# Fitting a helical minibinder to an Hsp90 activator homologue

The target is the C-terminal domain-containing protein of the Activator of Hsp90 ATPase homologue 1/2-like family, from Terrabacteria. Its site combines strands, helices and loops, with aromatic and polar side chains intermixed. The binder has 63 residues and two helices.

Target sequence: MTGFVATAETEIAASPERVWEVLTDPAQIRRFMFGAEVDTDWQPGSPIVWQGEYEGTRYEDKGTILAADPGKLLKLTHYSPLGGAPDLPENYHTLTYELTASEAGTHLSLSQDNNASPDEAEHARSMWTGHVDGIRAAAEGG

Starting binder: SLFSYMEAYIEVASRLRRTIKRLRERVERGEFTDETLRDLEEIRTYMKILAFLSKMIYKMLKQ

Predicted complex (target, then binder):
Amino acid sequence: MTGFVATAETEIAASPERVWEVLTDPAQIRRFMFGAEVDTDWQPGSPIVWQGEYEGTRYEDKGTILAADPGKLLKLTHYSPLGGAPDLPENYHTLTYELTASEAGTHLSLSQDNNASPDEAEHARSMWTGHVDGIRAAAEGG
Amino acid sequence: SLFSYMEAYIEVASRLRRTIKRLRERVERGEFTDETLRDLEEIRTYMKILAFLSKMIYKMLKQ
């Protein structure tokens, strides 16, 4: 983790295994959070690619799977060329999903690094709160 | 996907803030050059991309 870190957390009334399925199973990914155009094998060291389209032109966000421990830890990097950022290490973010068994079922924590200031980290946290709420809804069956 | 739109939004918003800071610093120094004009064009581009991303995120959250 580098720079300022944004962290969004929630309690989910579902098992860590169910939450993991929402994060990684192709059918769940297409429905809920990663979308239909995620391409990866979820193995540490492997690439992960997201397809996008802006004004009729396709673009690809990309990263690397750093850790994938079922029901416990998903860690990956993300870079987007949208906006003209060069494909250089300083333009990547590391995202860490931590799943911990809890009395309610699962405590989910999502962290994103490489924010340039505390204010930018807070903005990112606010965005990620929506994402983790969506994962919660999907895992609990809506 | 919602994840990738949110990631792109966060990154482009950060770049916009950095470019605005750079523009402000140039103006405070009295620098009104081609570099200053490039900052303004960059800001315009980022704002258009953020509007697109915001629309896509909104649509997906309302589903």

All structures and outcomes here are model predictions, untested by experiment. Each trial mutates the binder and is compared with the working design, the best so far. Mutations are discarded unless described as kept.

## The first helix and its neighbor

Problem 1. What follows from Ser4 to Ile and Tyr5 to Phe, early in the first helix?

Solution. The predicted effect is negative. Ser4 originally rests against target Trp50, and Tyr5 grazes target Tyr59. Both replacements are more hydrophobic, but the variant has no reliable pose to explain the loss.

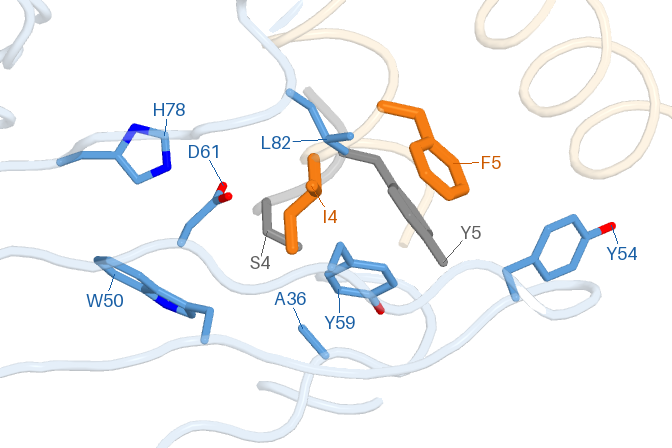
Ser4 to Ile and Tyr5 to Phe near target Trp50 and Tyr59, with old side chains gray, new ones orange and target residues blue. Here and below, any dashes link polar atoms that lie close in one sampled model; some don't hold up in repeat predictions, and the text doesn't count them.

Problem 2. What about Val12 to Ser with, in the second helix, Phe52 to Tyr?

Solution. The pair is computed to be unfavorable. Val12 brushes target Leu82 and Gly83, while Phe52 meets target Tyr54. Added hydroxyls may suit these contacts poorly, though the variant's placement is uncertain.

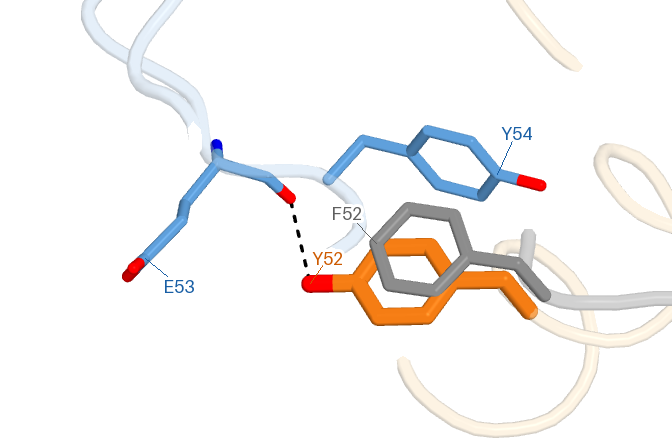
Phe52 to Tyr beside target Glu53 and Tyr54.

Problem 3. How do Phe3 to Leu, Tyr5 to Phe and second-helix Met60 to Ala fare?

Solution. The prediction is unfavorable. Phe3 sits among target Trp50, Leu95 and Trp128, a space leucine may underfill. Without a dependable pose, that remains conjecture.

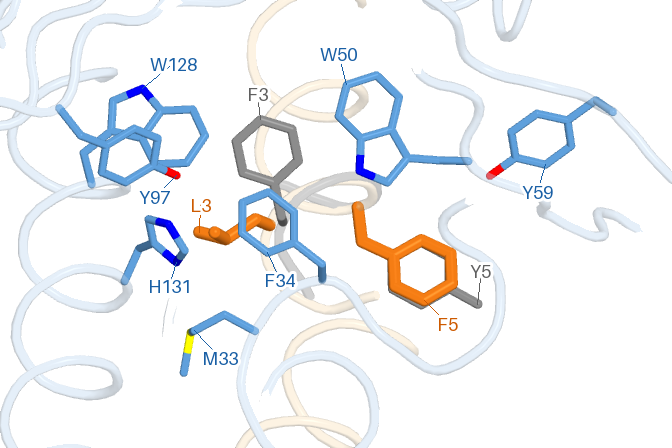
Phe3 to Leu and Tyr5 to Phe, overlaid on the earlier pose, near target Trp50, Tyr59 and Trp128.

Problem 4. And Ser4 to Ala, Arg15 to Gln and Leu53 to Trp?

Solution. The predicted effect is strongly negative. The original residues touch target Trp50, Ala85 and Leu82, respectively. Tryptophan could crowd its neighbors, but no trustworthy pose emerges to identify the cause.

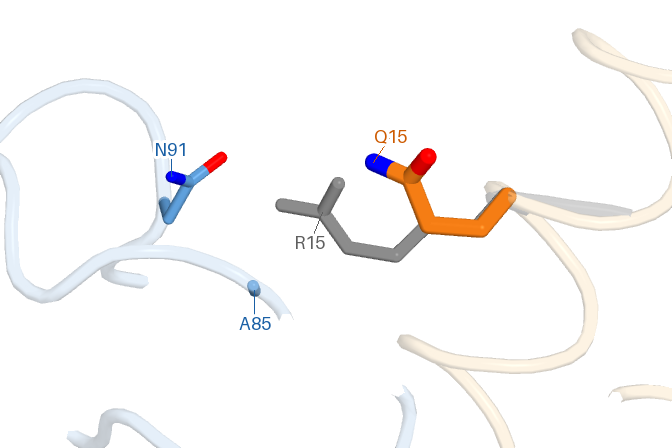
Arg15 to Gln, overlaid on the earlier pose, near target Ala85 and Asn91.

## Along the target's strands

Problem 5. What happens when Ser4 to Ile accompanies Glu7 to Met?

Solution. This is computed to be favorable, and both mutations are kept. Ile4 retains the contact with target Trp50. Met7 inherits glutamate's neighbors, target His78, Leu95 and Trp128, and adds His93. Removing a charge from this enclosed setting plausibly helps, although neither mutation is tested alone.

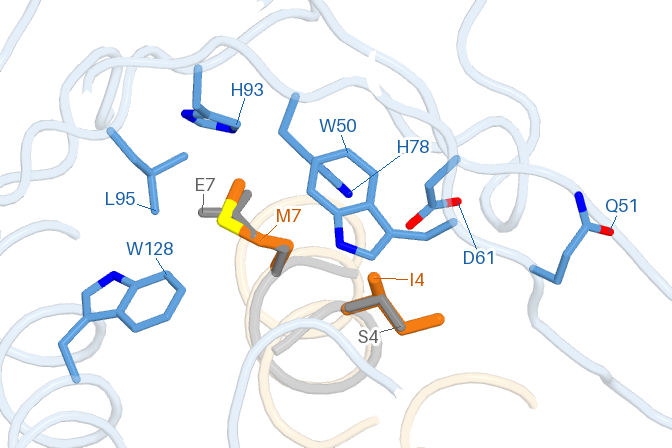
Glu7 to Met and Ser4 to Ile among target Trp50, His78, His93, Leu95 and Trp128.

Problem 6. Where do Ile4 to Phe, Ala8 to Gly and Ile10 to Met lead?

Solution. They are computed to be very unfavorable, with no settled pose. Ile4 lies against target Trp50, Ala8 skims target Leu82, and Ile10 meets target Ala124 and Trp128. Altered packing or a glycine-loosened helix could be responsible.

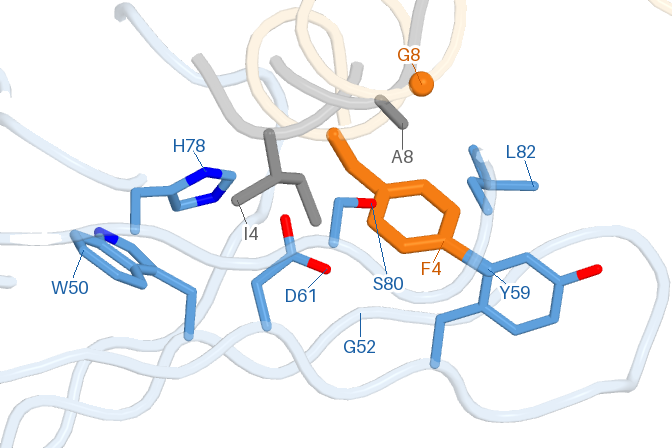
Ile4 to Phe and Ala8 to Gly near target Trp50, Ser80 and Leu82.

Problem 7. What do Glu11 to Asp and Ala13 to Ser do midway along the first helix?

Solution. The predicted effect is positive, so both join the working design. Glu11's hydrogen bond to target His93 gives way to light contact from the shorter aspartate, and position 13 makes no lasting contact either way. These contacts do not explain the gain.

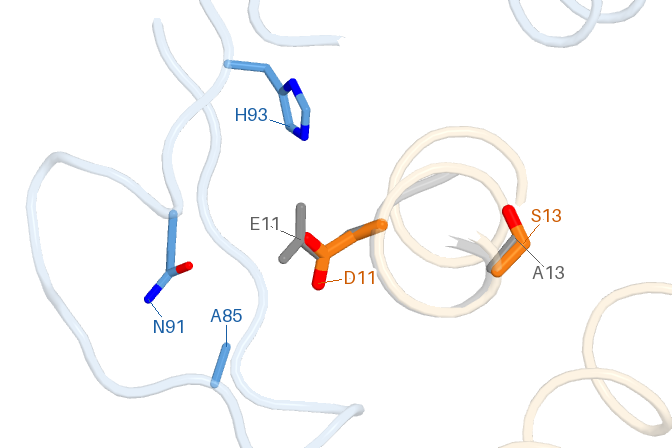
Glu11 to Asp and Ala13 to Ser near target Ala85, Asn91 and His93.

Problem 8. How does Tyr5 to Phe fare with Ser14 to Gly and second-helix Thr45 to His?

Solution. The computed result is strongly unfavorable. Phe5 gains packing against target Tyr54, Tyr59 and Leu82, but Gly14 loses serine's hydrogen bond to target Glu120, and His45 only grazes target Gly84. The binder shifts, taking Phe3 away from target Trp50, His78 and Leu95, which may outweigh the new packing.

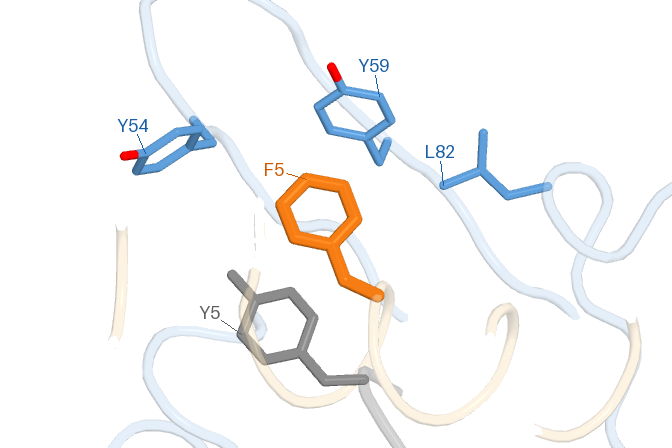
Tyr5 to Phe among target Tyr54, Tyr59 and Leu82.

Problem 9. What of Phe3 to Leu, Thr36 to Ser and Met60 to Ala?

Solution. A large negative effect is predicted. Leu3 holds target Leu95 and Trp128 but loses Phe34, Trp50, His78 and His131, suggesting an underfilled pocket. Ala60 gives up methionine's contact with target Arg31, while position 36 stays off the interface.

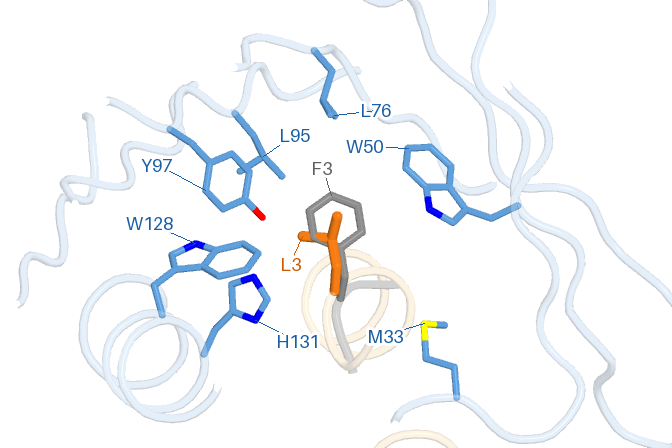
Phe3 to Leu among target Trp50, Leu95, Trp128 and His131.

## The polar edge and the aromatic pocket

Problem 10. What comes of Val12 to Ala, Arg17 to Glu and Ile49 to Val?

Solution. The predicted effect is about neutral, and the working design stands. Position 17 trades a salt bridge with target Glu120 for a hydrogen bond to target Ser117, leaving like charges close together. Ala12 loses a faint contact and Val49 leaves target Tyr54, but Asp11 gains a hydrogen bond to target His93. Gains and losses may cancel.

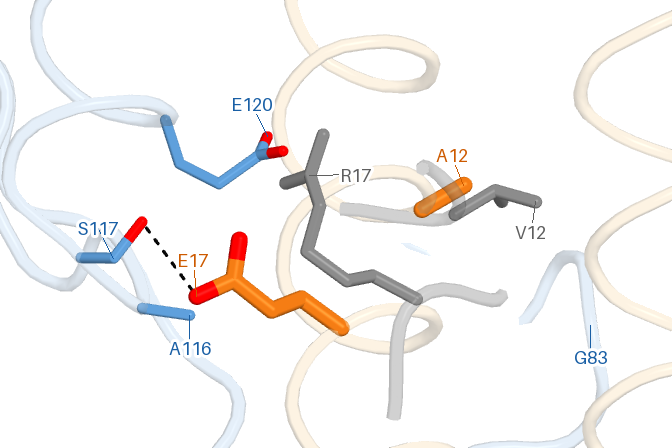
Arg17 to Glu and Val12 to Ala near target Gly83, Ser117 and Glu120.

Problem 11. What if Ser14 to Gly comes with Arg15 to Asn?

Solution. The pair is computed to be unfavorable. Gly14 cannot keep the hydrogen bond to target Glu120. Asn15 bonds to the backbone of target Gly83 instead of reaching Ala85 and Asn91 as arginine does, apparently an insufficient exchange.

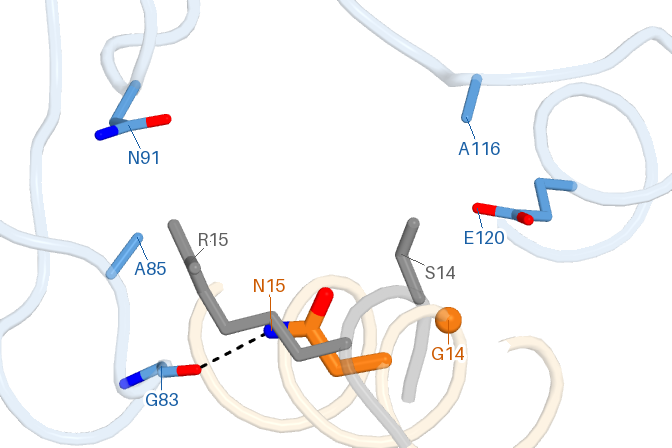
Arg15 to Asn and Ser14 to Gly near target Gly83, Asn91 and Glu120.

Problem 12. And Phe3 to Leu with Ser14 to Gly?

Solution. Here the predicted effect is negative. Leu3 lacks the ring's contacts with target Trp50, His78 and Leu95, and Gly14 gives up the bond to target Glu120. Either loss could matter.

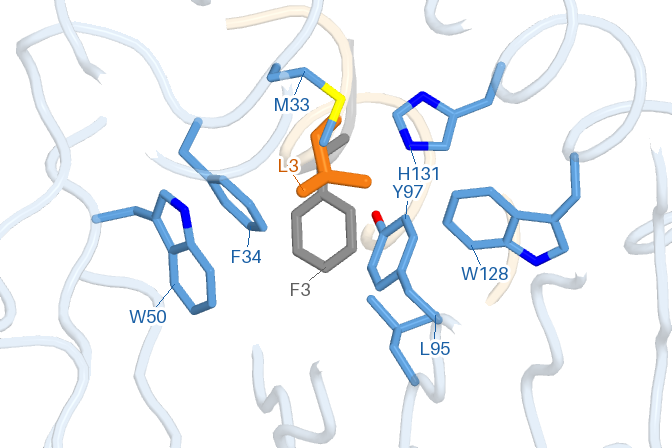
Phe3 to Leu near target Phe34, Trp50, Leu95 and Trp128.

Problem 13. How do Met7 to Arg, Arg17 to Pro and Leu53 to Phe fare?

Solution. They are computed to be highly unfavorable, and the pose becomes uncertain. Arg7 would bring charge beside target Leu95 and Trp128. Proline would strain the helix and remove the salt bridge to target Glu120, while Phe53 adds bulk by target Leu82. Blame cannot be apportioned.

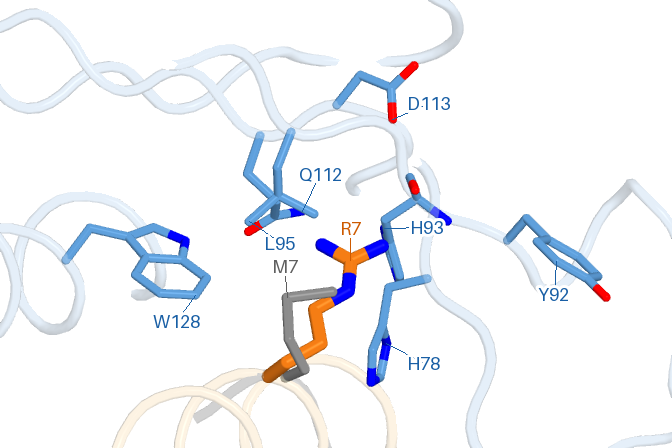
Met7 to Arg, overlaid on the earlier pose, among target His78, His93, Leu95 and Trp128.

Problem 14. What happens with Phe3 to Leu and, late in the first helix, Val27 to Leu?

Solution. The predicted effect is sharply negative. Of phenylalanine's partners, Leu3 retains only target Trp128 and His131. Position 27 makes no stable target contact before or after, so suspicion falls on the missing ring, though an effect on the binder's fold remains possible.

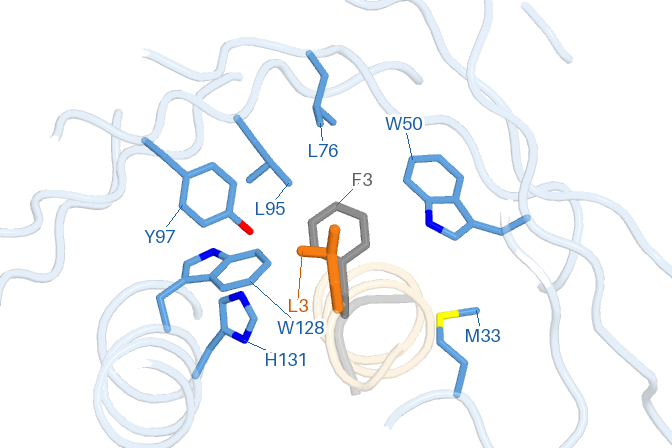
Phe3 to Leu near target Trp50, Trp128 and His131.

Problem 15. What about Met7 to Gln, Ser14 to Asn and Arg15 to Phe?

Solution. The computation finds them unfavorable. Polar Gln7 exchanges target Leu95 for Gln112. Asn14 touches target Glu120 without serine's hydrogen bond, and Phe15 loses arginine's bond to target Asn91. Each side chain seems less suited to its surroundings.

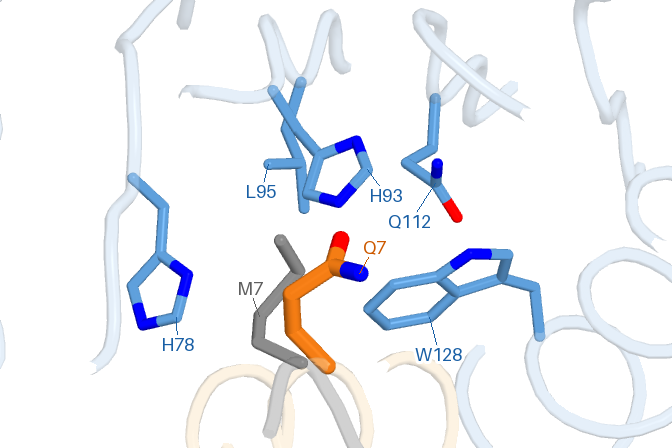
Met7 to Gln among target His78, Leu95, Gln112 and Trp128.

Problem 16. How do Phe3 to Leu and Tyr5 to Phe behave on this working design?

Solution. The predicted effect is heavily negative. The mutations replace the ring nestled between target Trp50 and Trp128 and alter one with no firm target contact. No reliable pose results, but the outcome matches every other Leu3 variant.

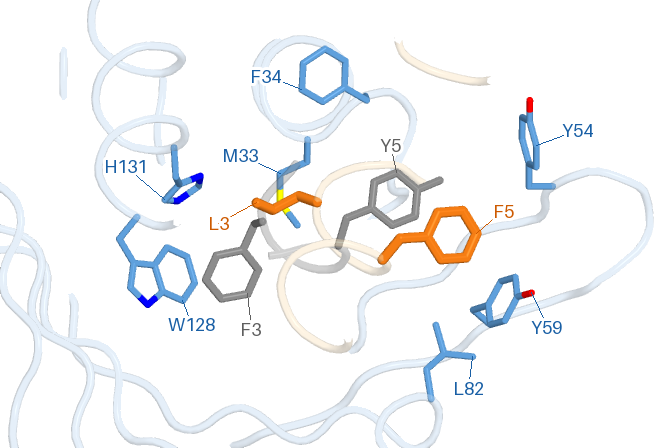
Phe3 to Leu and Tyr5 to Phe near target Phe34, Tyr59 and Trp128.

Problem 17. What follows from Tyr5 to Phe, Arg17 to Glu and Arg24 to Glu?

Solution. The combination is computed to be favorable, and all three are kept. The binder shifts, with Phe5 settling against target Tyr54, Tyr59 and Leu82 while Phe3 stays in its pocket. Glu17 replaces the salt bridge with a hydrogen bond to target Ser117, despite the like charge of nearby Glu120. Position 24 remains off the interface. Phe5's packing may contribute, but its earlier losses suggest that context matters.

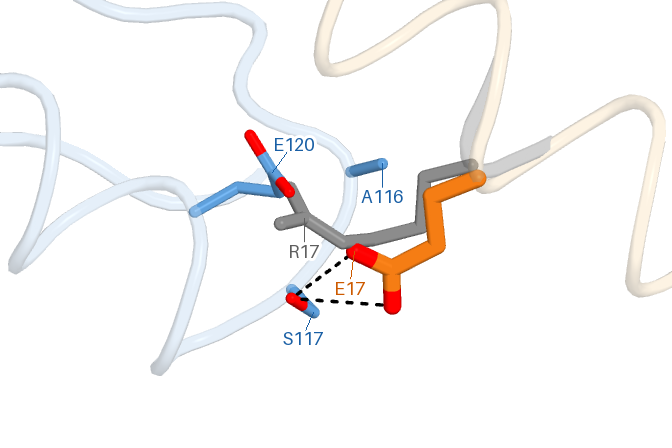
Arg17 to Glu near target Ala116, Ser117 and Glu120, with the old binder overlaid on the new pose.

## The second helix

Problem 18. What do Thr45 to His, Ile49 to Val and Met56 to Leu achieve?

Solution. The predicted effect is essentially nil, so none is kept. His45 gains a hydrogen bond to the backbone of target Gly83, perhaps offsetting the smaller Val49's looser contact there. Leu56 meets target Tyr54 as methionine does.

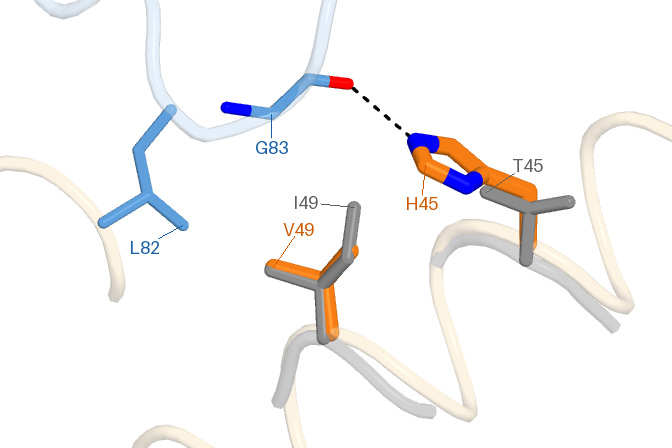
Ile49 to Val and Thr45 to His beside target Leu82 and Gly83.

Problem 19. And Ile49 to Val and Met56 to Leu with Met60 to Ala?

Solution. This set is computed to be unfavorable. Leu56 preserves its contact, but Val49 leaves target Gly83 and Ala60 no longer reaches target Tyr54. The difference from trial 18 could reflect losing Met60, lacking His45, or both.

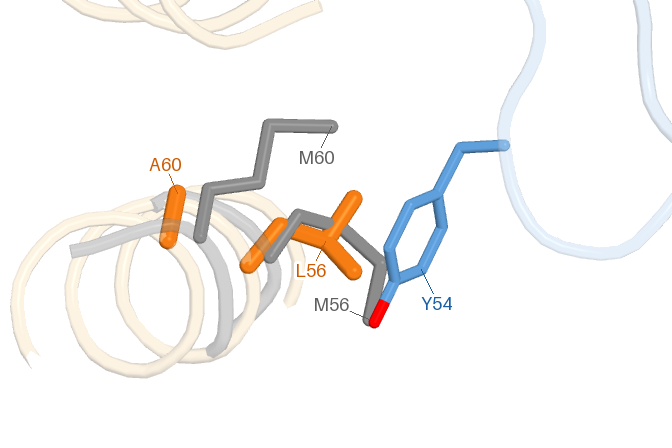
Met56 to Leu and Met60 to Ala beside target Tyr54.

## The whole interface

The best design comes from trial 17. It carries Ser4 to Ile, Tyr5 to Phe, Glu7 to Met, Glu11 to Asp, Ala13 to Ser, Arg17 to Glu and Arg24 to Glu. It is computed to be far more favorable than the start, with a confidently modelled interface.

Final binder: SLFIFMMAYIDVSSRLERTIKRLEERVERGEFTDETLRDLEEIRTYMKILAFLSKMIYKMLKQ

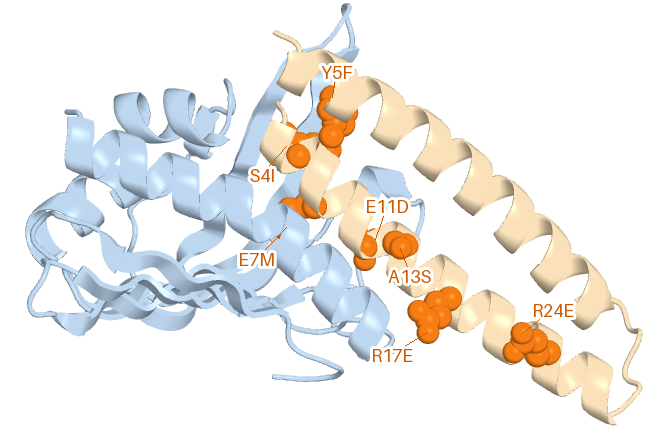
The final complex, with the target pale blue, the binder pale orange and side chains changed from the start as orange spheres.

The predictions favor a hydrophobic face early in the first helix. It offers an aromatic Phe3 between target Trp50 and Trp128, Ile4 against Trp50, an uncharged Met7 by target His78 and Leu95, and Ile10 against the target helix bearing Met127. In the right context, Phe5 adds packing against target Tyr54, Tyr59 and Leu82.

Further along, they favor hydrogen bonding: binder Asp11, Ser13, Ser14, Arg15 and Glu17 pair with target His93, Glu120, the Ala116 backbone, Asn91 and Ser117, respectively. The second helix contributes sizeable nonpolar side chains at 49, 53, 56 and 60, covering target Gly83, Leu82 and Tyr54.

Since mutations always come in groups, the cautions are inferences. The predictions argue most consistently against leucine at 3 and glycine at 14, and more tentatively against polar residues at 7, replacing Arg15, aromatic bulk at 53, alanine at 60 and proline within the helix.